Designing a nanobody against a LysR family regulator from Treponema phagedenis

The site on this transcriptional regulator poses a problem of mixed chemistry. Its helices and an adjoining loop set acidic and basic side chains among leucine, methionine and tyrosine. A binder must cover greasy surface while leaving nearby charges with either a partner or access to water. Every structure and outcome here is a model's prediction, and none is an experimental finding.

Target sequence: MKNKFNHYIKITLVNENKFFGPGVYDLLTLIKKEGAIKTAAQKMGLSYSKALKMIGNMEKELGSKIVDRKSGGITGGESTLTEYAEQFLENYKKFEEEVKSYSEKIFNKYF

Starting nanobody: QVQLVESGGGSVQAGGSLRLSCAASGVTSSINSMGWFRQAPGKQREFVAAISIRNGNTYYADSVKGRFTITRDNAKNTMYLQMDSLKPEDTAVYYCNATARVSPGDIGDYWGQGTQVTVSS

This is the structural model for those sequences.
Amino acid sequence: MKNKFNHYIKITLVNENKFFGPGVYDLLTLIKKEGAIKTAAQKMGLSYSKALKMIGNMEKELGSKIVDRKSGGITGGESTLTEYAEQFLENYKKFEEEVKSYSEKIFNKYF
Amino acid sequence: QVQLVESGGGSVQAGGSLRLSCAASGVTSSINSMGWFRQAPGKQREFVAAISIRNGNTYYADSVKGRFTITRDNAKNTMYLQMDSLKPEDTAVYYCNATARVSPGDIGDYWGQGTQVTVSS
């Protein structure tokens, strides 16, 4: 890095309310890897109820299912991302990468 | 990327105490949360406790609430698990876990080697 400091950008998506950003992205990514909301929440240091609220808020703001929860009987449920959710994650990742790439160019122009 | 080293395991009688440590090294600035899982012989690995790095919130499994305390020393990149009022049921290998954002939109999952805790009656 050429300067003593750099910059940082967080991208939060909003409809009526904020519903998606790096935190929700990480939660959904971990749900995909773990197959369970509870385990993903534990690994993020979130309560299960907080994780459900984050998912529910996203579903409400988008009007689409994000996580398919299958009853796992006594051992708890299995959770998978919907196809809509997987595409949403991919699009957000691309959006974030392009914004941050451009932001780096502009940062270097002025600093 | 992130390396985790546990220490502090051992044997203790029921009612005793132990303190586990987990030192993180590597790209530690990318760590979002740290926690402990445990696995007793013949059982599935289960959650014990976690701490969020960003806001310091702590979370515990019901079986350890009130007996175990998770803390973190930011300066040393070290997480601790204080285990009080130990029971034979707490006997397990304890694993340190960290989640870290290694690049935009990517979150990784890292584990230590495990440390044995044995609680005798």

Residues are numbered sequentially along each chain, not by an antibody scheme, and target residues are always marked as such. At the start, the nanobody's CDR3 loop reaches across target P22 to K43, CDR2 lies against the loop at target G45 to S47, and CDR1 meets target K43 and M44. Each design is made from, and compared with, the working design, meaning the best so far.

Q: What happens with Y59N in CDR2, together with G105Q and I107V in CDR3?

A: The combination is expected to hurt, and the model cannot place the binder reliably. Y59 covers target G45, L46 and S47, the G105 backbone hydrogen-bonds to target Y25 and E96, and I107 rests on target D26, T29 and L30. Shrinking two side chains and enlarging the glycine could disturb any of these contacts. The starting sequence remains the working design.

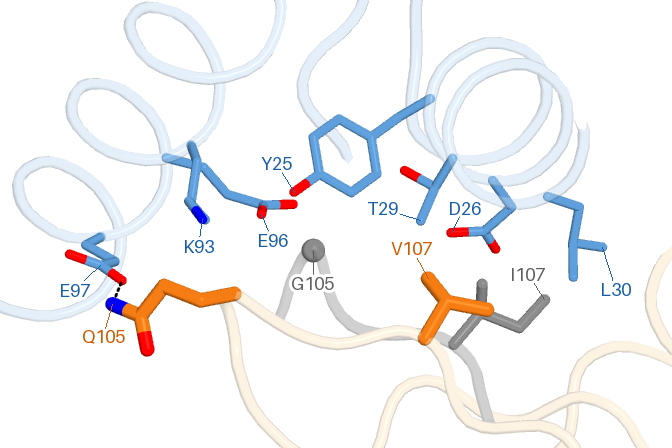
I107V and G105Q near target Y25, D26, T29, L30 and E96, with old side chains in gray, new ones in orange and target residues in blue. The close-ups each come from a single predicted structure, whose polar contacts are dashed; only those that persist from model to model count as bonds in the text.

Q: How do T99L and P104M, both in CDR3, fare?

A: This pair comes out ahead in the prediction and is carried forward. T99 touches target K43 and hydrogen-bonds to its backbone. Leucine gives up that bond but reaches target L30, K43 and M44, a patch whose hydrocarbon should suit it. Position 104 only grazes the target before and after, while I107 loses contact with target T29. The contacts point toward leucine, but this design cannot separate the mutations.

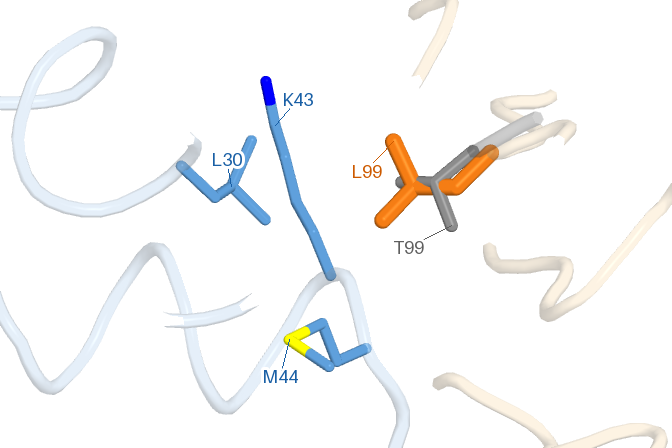
T99L beside target L30, K43 and M44.

Q: What does R101I do in CDR3?

A: It is expected to be a much stronger binder and becomes the working design. Arginine's salt bridge to target D26 gives way to simple contact between isoleucine and that residue. The binder resettles: N32 in CDR1 hydrogen-bonds to the backbone of target M44, and M104 gains target P22 and Y25, although D106 loses a salt bridge to target K93. Exposed ion pairs compete with water, and here a compact side chain seems to allow a fit worth more than the lost pairs.

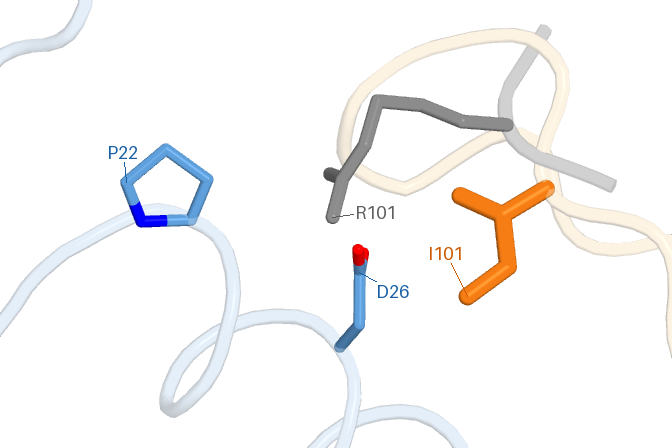
R101I with target P22 and D26.

Q: What about I107L with D109G in CDR3?

A: The pair is predicted to be severely damaging and is dropped. I107 lies against target D26 and T29, and D109 forms a salt bridge with target K43, despite sitting near the like charge of target E34. The mutant has no dependable placement. Leucine moves the side chain's branch point, while glycine removes the charge and may loosen the loop, so either could be responsible.

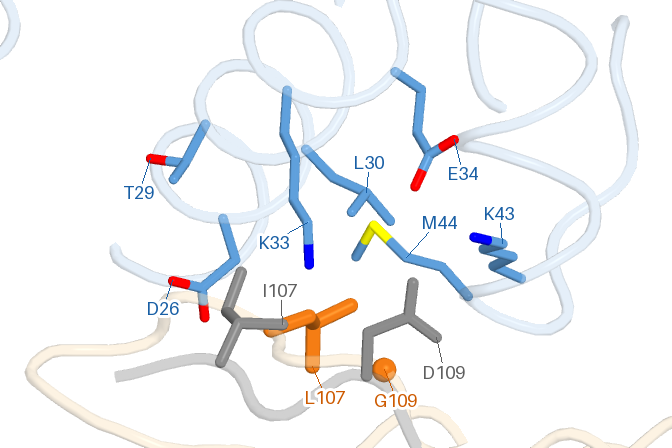
D109G and I107L laid onto the earlier pose, near target D26, T29, L30, K33, E34 and K43.

Q: How does L99F compare?

A: It comes out far behind in the prediction, so leucine stays. L99 fits against target L30, K43 and M44, whereas phenylalanine leaves the model unsure where the binder sits. Both are hydrophobic, which suggests that the broad, rigid ring is the wrong size or shape for this space.

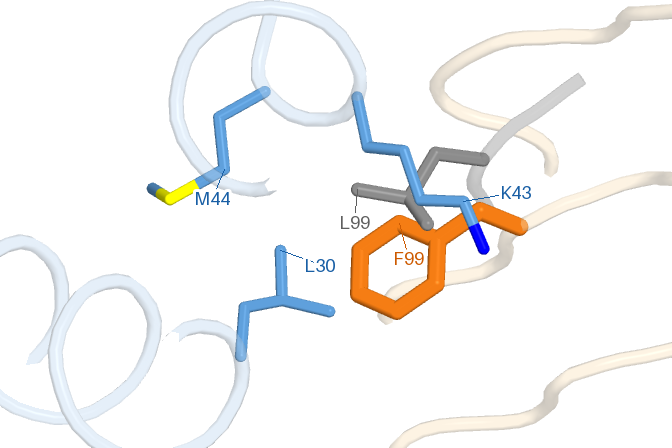
L99F next to target L30, K43 and M44.

Q: What is the effect of S52G in CDR2?

A: The mutation is expected to hurt badly and is not kept. Serine only brushes target G45, and glycine makes no lasting contact. So small a change in contacts does not explain the result, though added flexibility in CDR2 is one possibility.

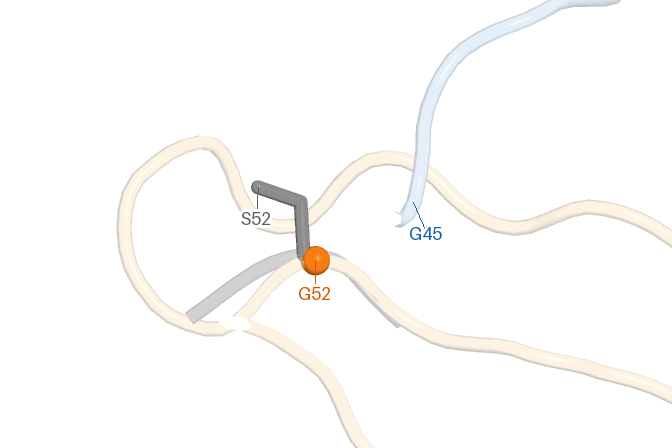
S52G near target G45.

Q: What follows from M104W?

A: This design is expected to be a far weaker binder, and methionine is retained. In the working design, M104 nestles among target P22, Y25, Y92, K93 and E96, with a backbone hydrogen bond to target K93. With tryptophan, no trustworthy arrangement emerges. A flexible methionine can probably follow contours that a bulky double ring cannot.

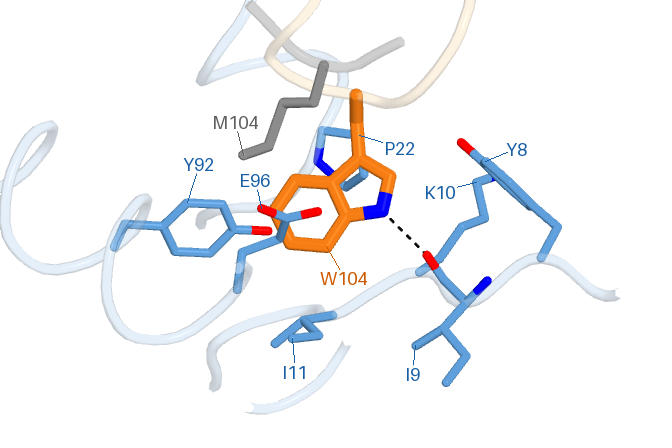
M104W with target residues including Y8, I11, P22, Y92 and E96.

Q: How do N97H, A100V and V102R act together in CDR3?

A: The trio is predicted to be advantageous, and all three enter the working design. N97 scarcely reaches target K43, while histidine lies against it. Positions 100 and 102 make no persistent target contact before or after. Elsewhere, I107 gains target L30, and framework residue F37 loses target K43. The ring may cover the lysine's long side chain well, but the other mutations could act by shaping the loop, so the credit cannot be assigned.

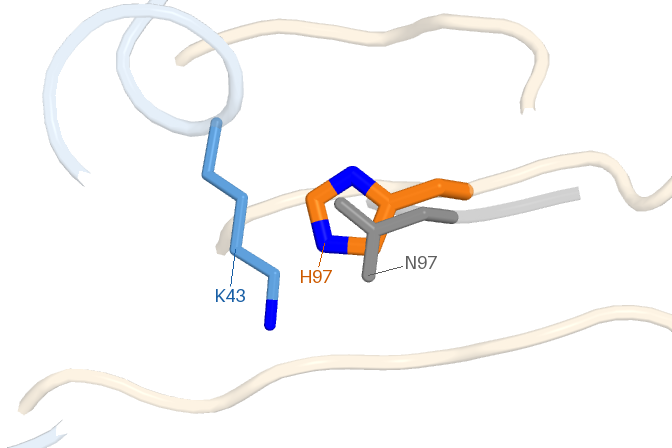
N97H beside target K43.

Q: What happens with M104P, which restores the starting residue?

A: The reversal is expected to hurt, so M104 stays. Proline keeps contact with target P22, Y25 and E96 and the backbone bond to target K93, but loses methionine's side-chain contact with target Y92 and K93. Methionine's longer reach appears useful in this setting, even though tryptophan's bulk is not.

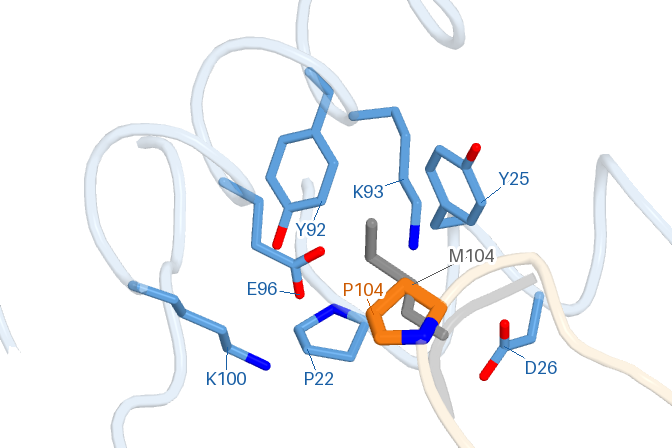
M104P among target P22, Y25, Y92, K93 and E96.

Q: How does D109Q fare?

A: It is predicted to be highly damaging and is set aside. Neutral glutamine removes both the repulsion from target E34 and the salt bridge to target K43. The binder moves, Q109 hydrogen-bonds to target D26, and N32 loses its bond to target M44. The aspartate's ion pair seems to help hold the binder in place, outweighing the nearby like charge.

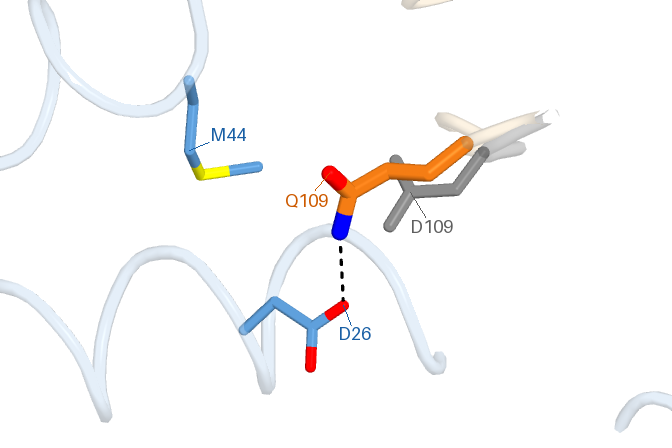
D109Q with target D26 and M44, the old binder laid onto the new pose.

Q: What does G105M do?

A: It comes out behind in the prediction, and glycine remains. The G105 backbone now hydrogen-bonds to target D26, whereas methionine finds no stable contact. As the binder repositions, N32 trades target M44 for D26, I101 gains target T29, and the R102 backbone bonds to target K93. However, Y59 loses its bond to target G45, and M104 leaves target P22. Glycine probably permits a close approach or a backbone turn that a side chain obstructs.

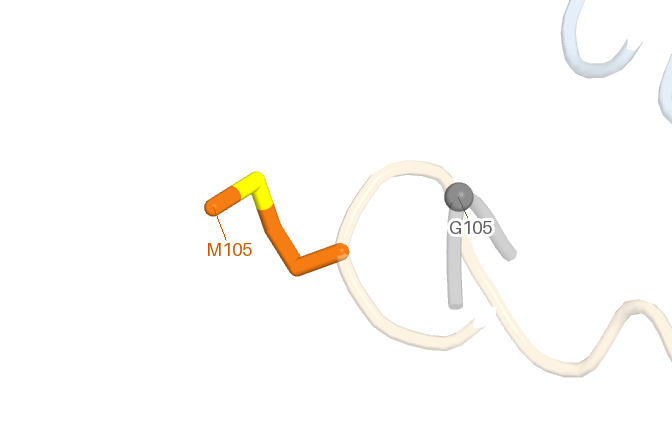
G105M with the old binder laid onto the new pose and no target residue close enough to be drawn.

Q: What about L99T, another return to a starting residue?

A: It is expected to be a much weaker binder, and the working design stands. Leucine's contacts with target L30, K43 and M44 vanish, the binder is displaced, and threonine has no consistent partner. Taken with L99F, this suggests that the patch needs a medium-sized aliphatic side chain, with threonine too short and polar to serve.

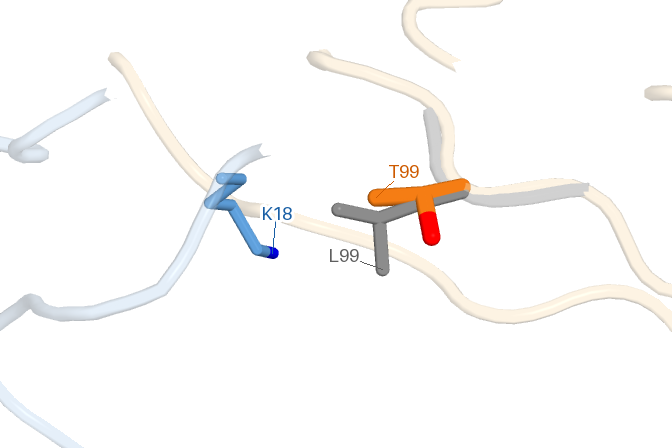
L99T near target K18, the old binder laid onto the new pose.

Q: How does S33N in CDR1 combine with L99F and G105K?

A: Together they fall far behind in the prediction and are discarded. S33 hydrogen-bonds to the backbone of target K43, while asparagine bonds to and touches target M44. F99 keeps only target L30, and K105 loses glycine's bond to target D26. In the altered orientation, I101 gains target Y25 and T29 and N32 switches from target M44 to D26, but Y59's hydrogen bond and M104's contact with target P22 disappear. L99F is damaging alone, so little can be concluded about asparagine.

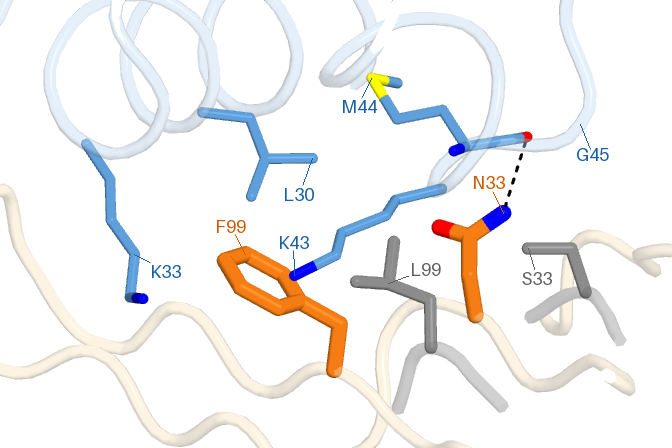
L99F and S33N with target L30, K33, K43, M44 and G45.

Q: What comes of S33H, I101F and I107V?

A: These mutations are expected to hurt greatly, and none is adopted. They alter the residues that meet the target K43 backbone, target D26, and the stretch from target D26 to L30, respectively. The model finds no convincing way to dock the result. Two added rings may crowd the interface while valine covers less of it, but their effects cannot be told apart.

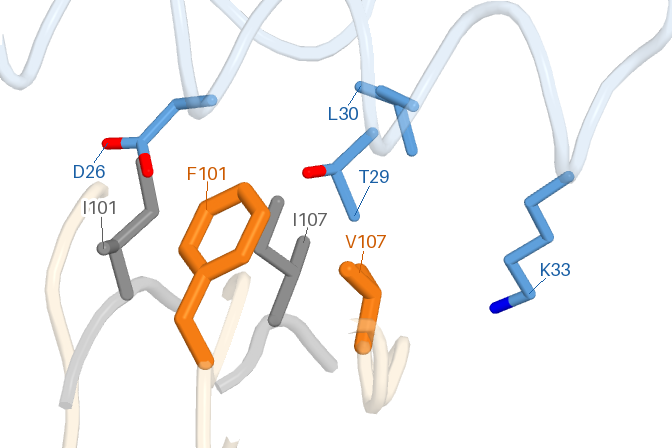
I107V and I101F near target D26, T29, L30 and K33.

Q: How does S33P compare?

A: Proline is predicted to be damaging, so serine stays. P33 touches target K43 and M44 but cannot donate a hydrogen bond to the target K43 backbone as serine does. Neighboring N32 also loses its bond to target M44. These exposed backbone groups appear to favor polar partners over added hydrophobic contact.

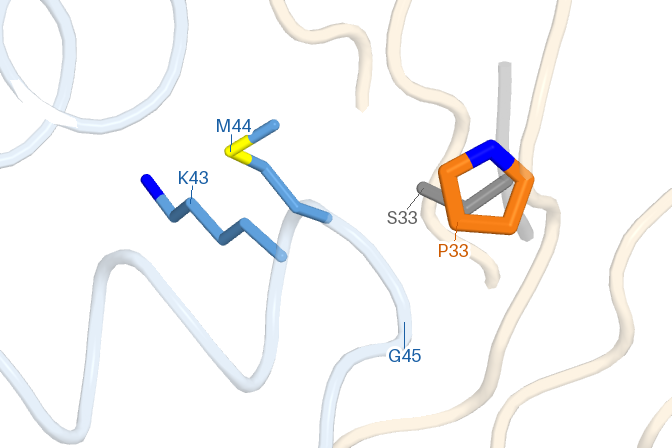
S33P beside target K43, M44 and G45.

Q: What is the effect of Y59S with G105W?

A: This design comes out behind in the prediction and is not taken up. Serine still touches target G45 but loses tyrosine's hydrogen bond there and its coverage of target L46 and S47. W105 gives up target D26, instead touching target K32 and hydrogen-bonding to target E90. The binder reorients: N32 moves from target M44 to D26, F37 gains target K43 and I101 gains target T29, while H97 loses target K43 and L99 loses target M44. The new contacts apparently fail to compensate, and either mutation may contribute.

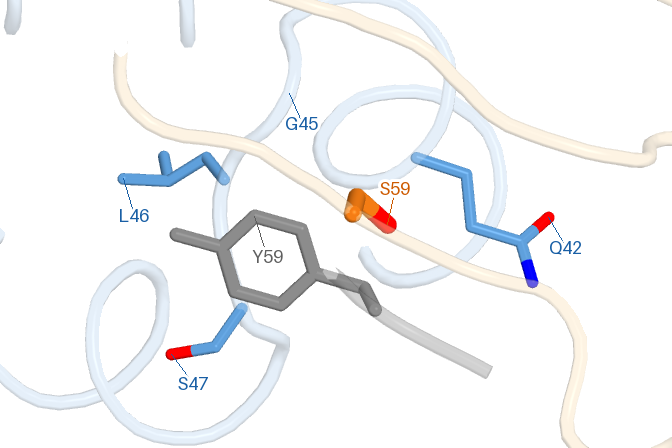
Y59S against target Q42, G45, L46 and S47.

The best design overall carries N97H, T99L, A100V, R101I, V102R and P104M, all in CDR3. It is expected to be a much stronger binder than the start, and its interface is predicted with confidence.

Final nanobody: QVQLVESGGGSVQAGGSLRLSCAASGVTSSINSMGWFRQAPGKQREFVAAISIRNGNTYYADSVKGRFTITRDNAKNTMYLQMDSLKPEDTAVYYCHALVIRSMGDIGDYWGQGTQVTVSS

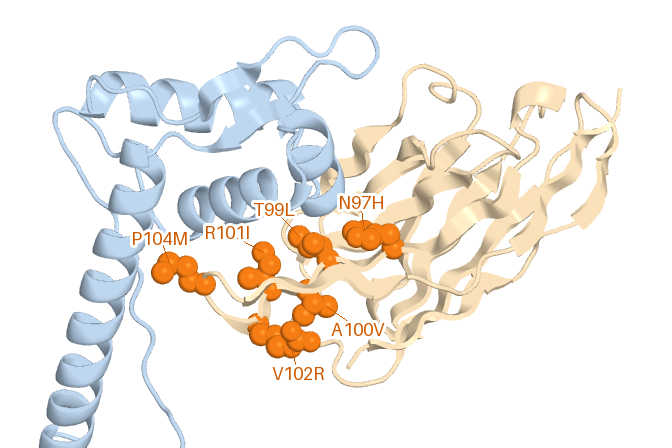
The whole final complex, with the target in pale blue, the binder in pale orange and side chains that differ from the start as orange spheres.

For this target, the predictions favor well-fitted nonpolar side chains in CDR3: leucine at 99 against target L30, K43 and M44, isoleucine at 101 against target D26, and methionine at 104 among target P22, Y25 and Y92. I107 and Y59 also cover target surface, and H97 meets target K43, although none is tested alone.

Around these, the predictions favor aspartate at 109 to pair with target K43, serine at 33 and its neighbor N32 to hydrogen-bond with the target backbone, glycine at 105 near target D26, and serine over glycine at 52. They argue against large aromatic rings at 99 and 104, against short residues at those same positions, against arginine at 101, and against neutralizing 109 or adding a long side chain at 105.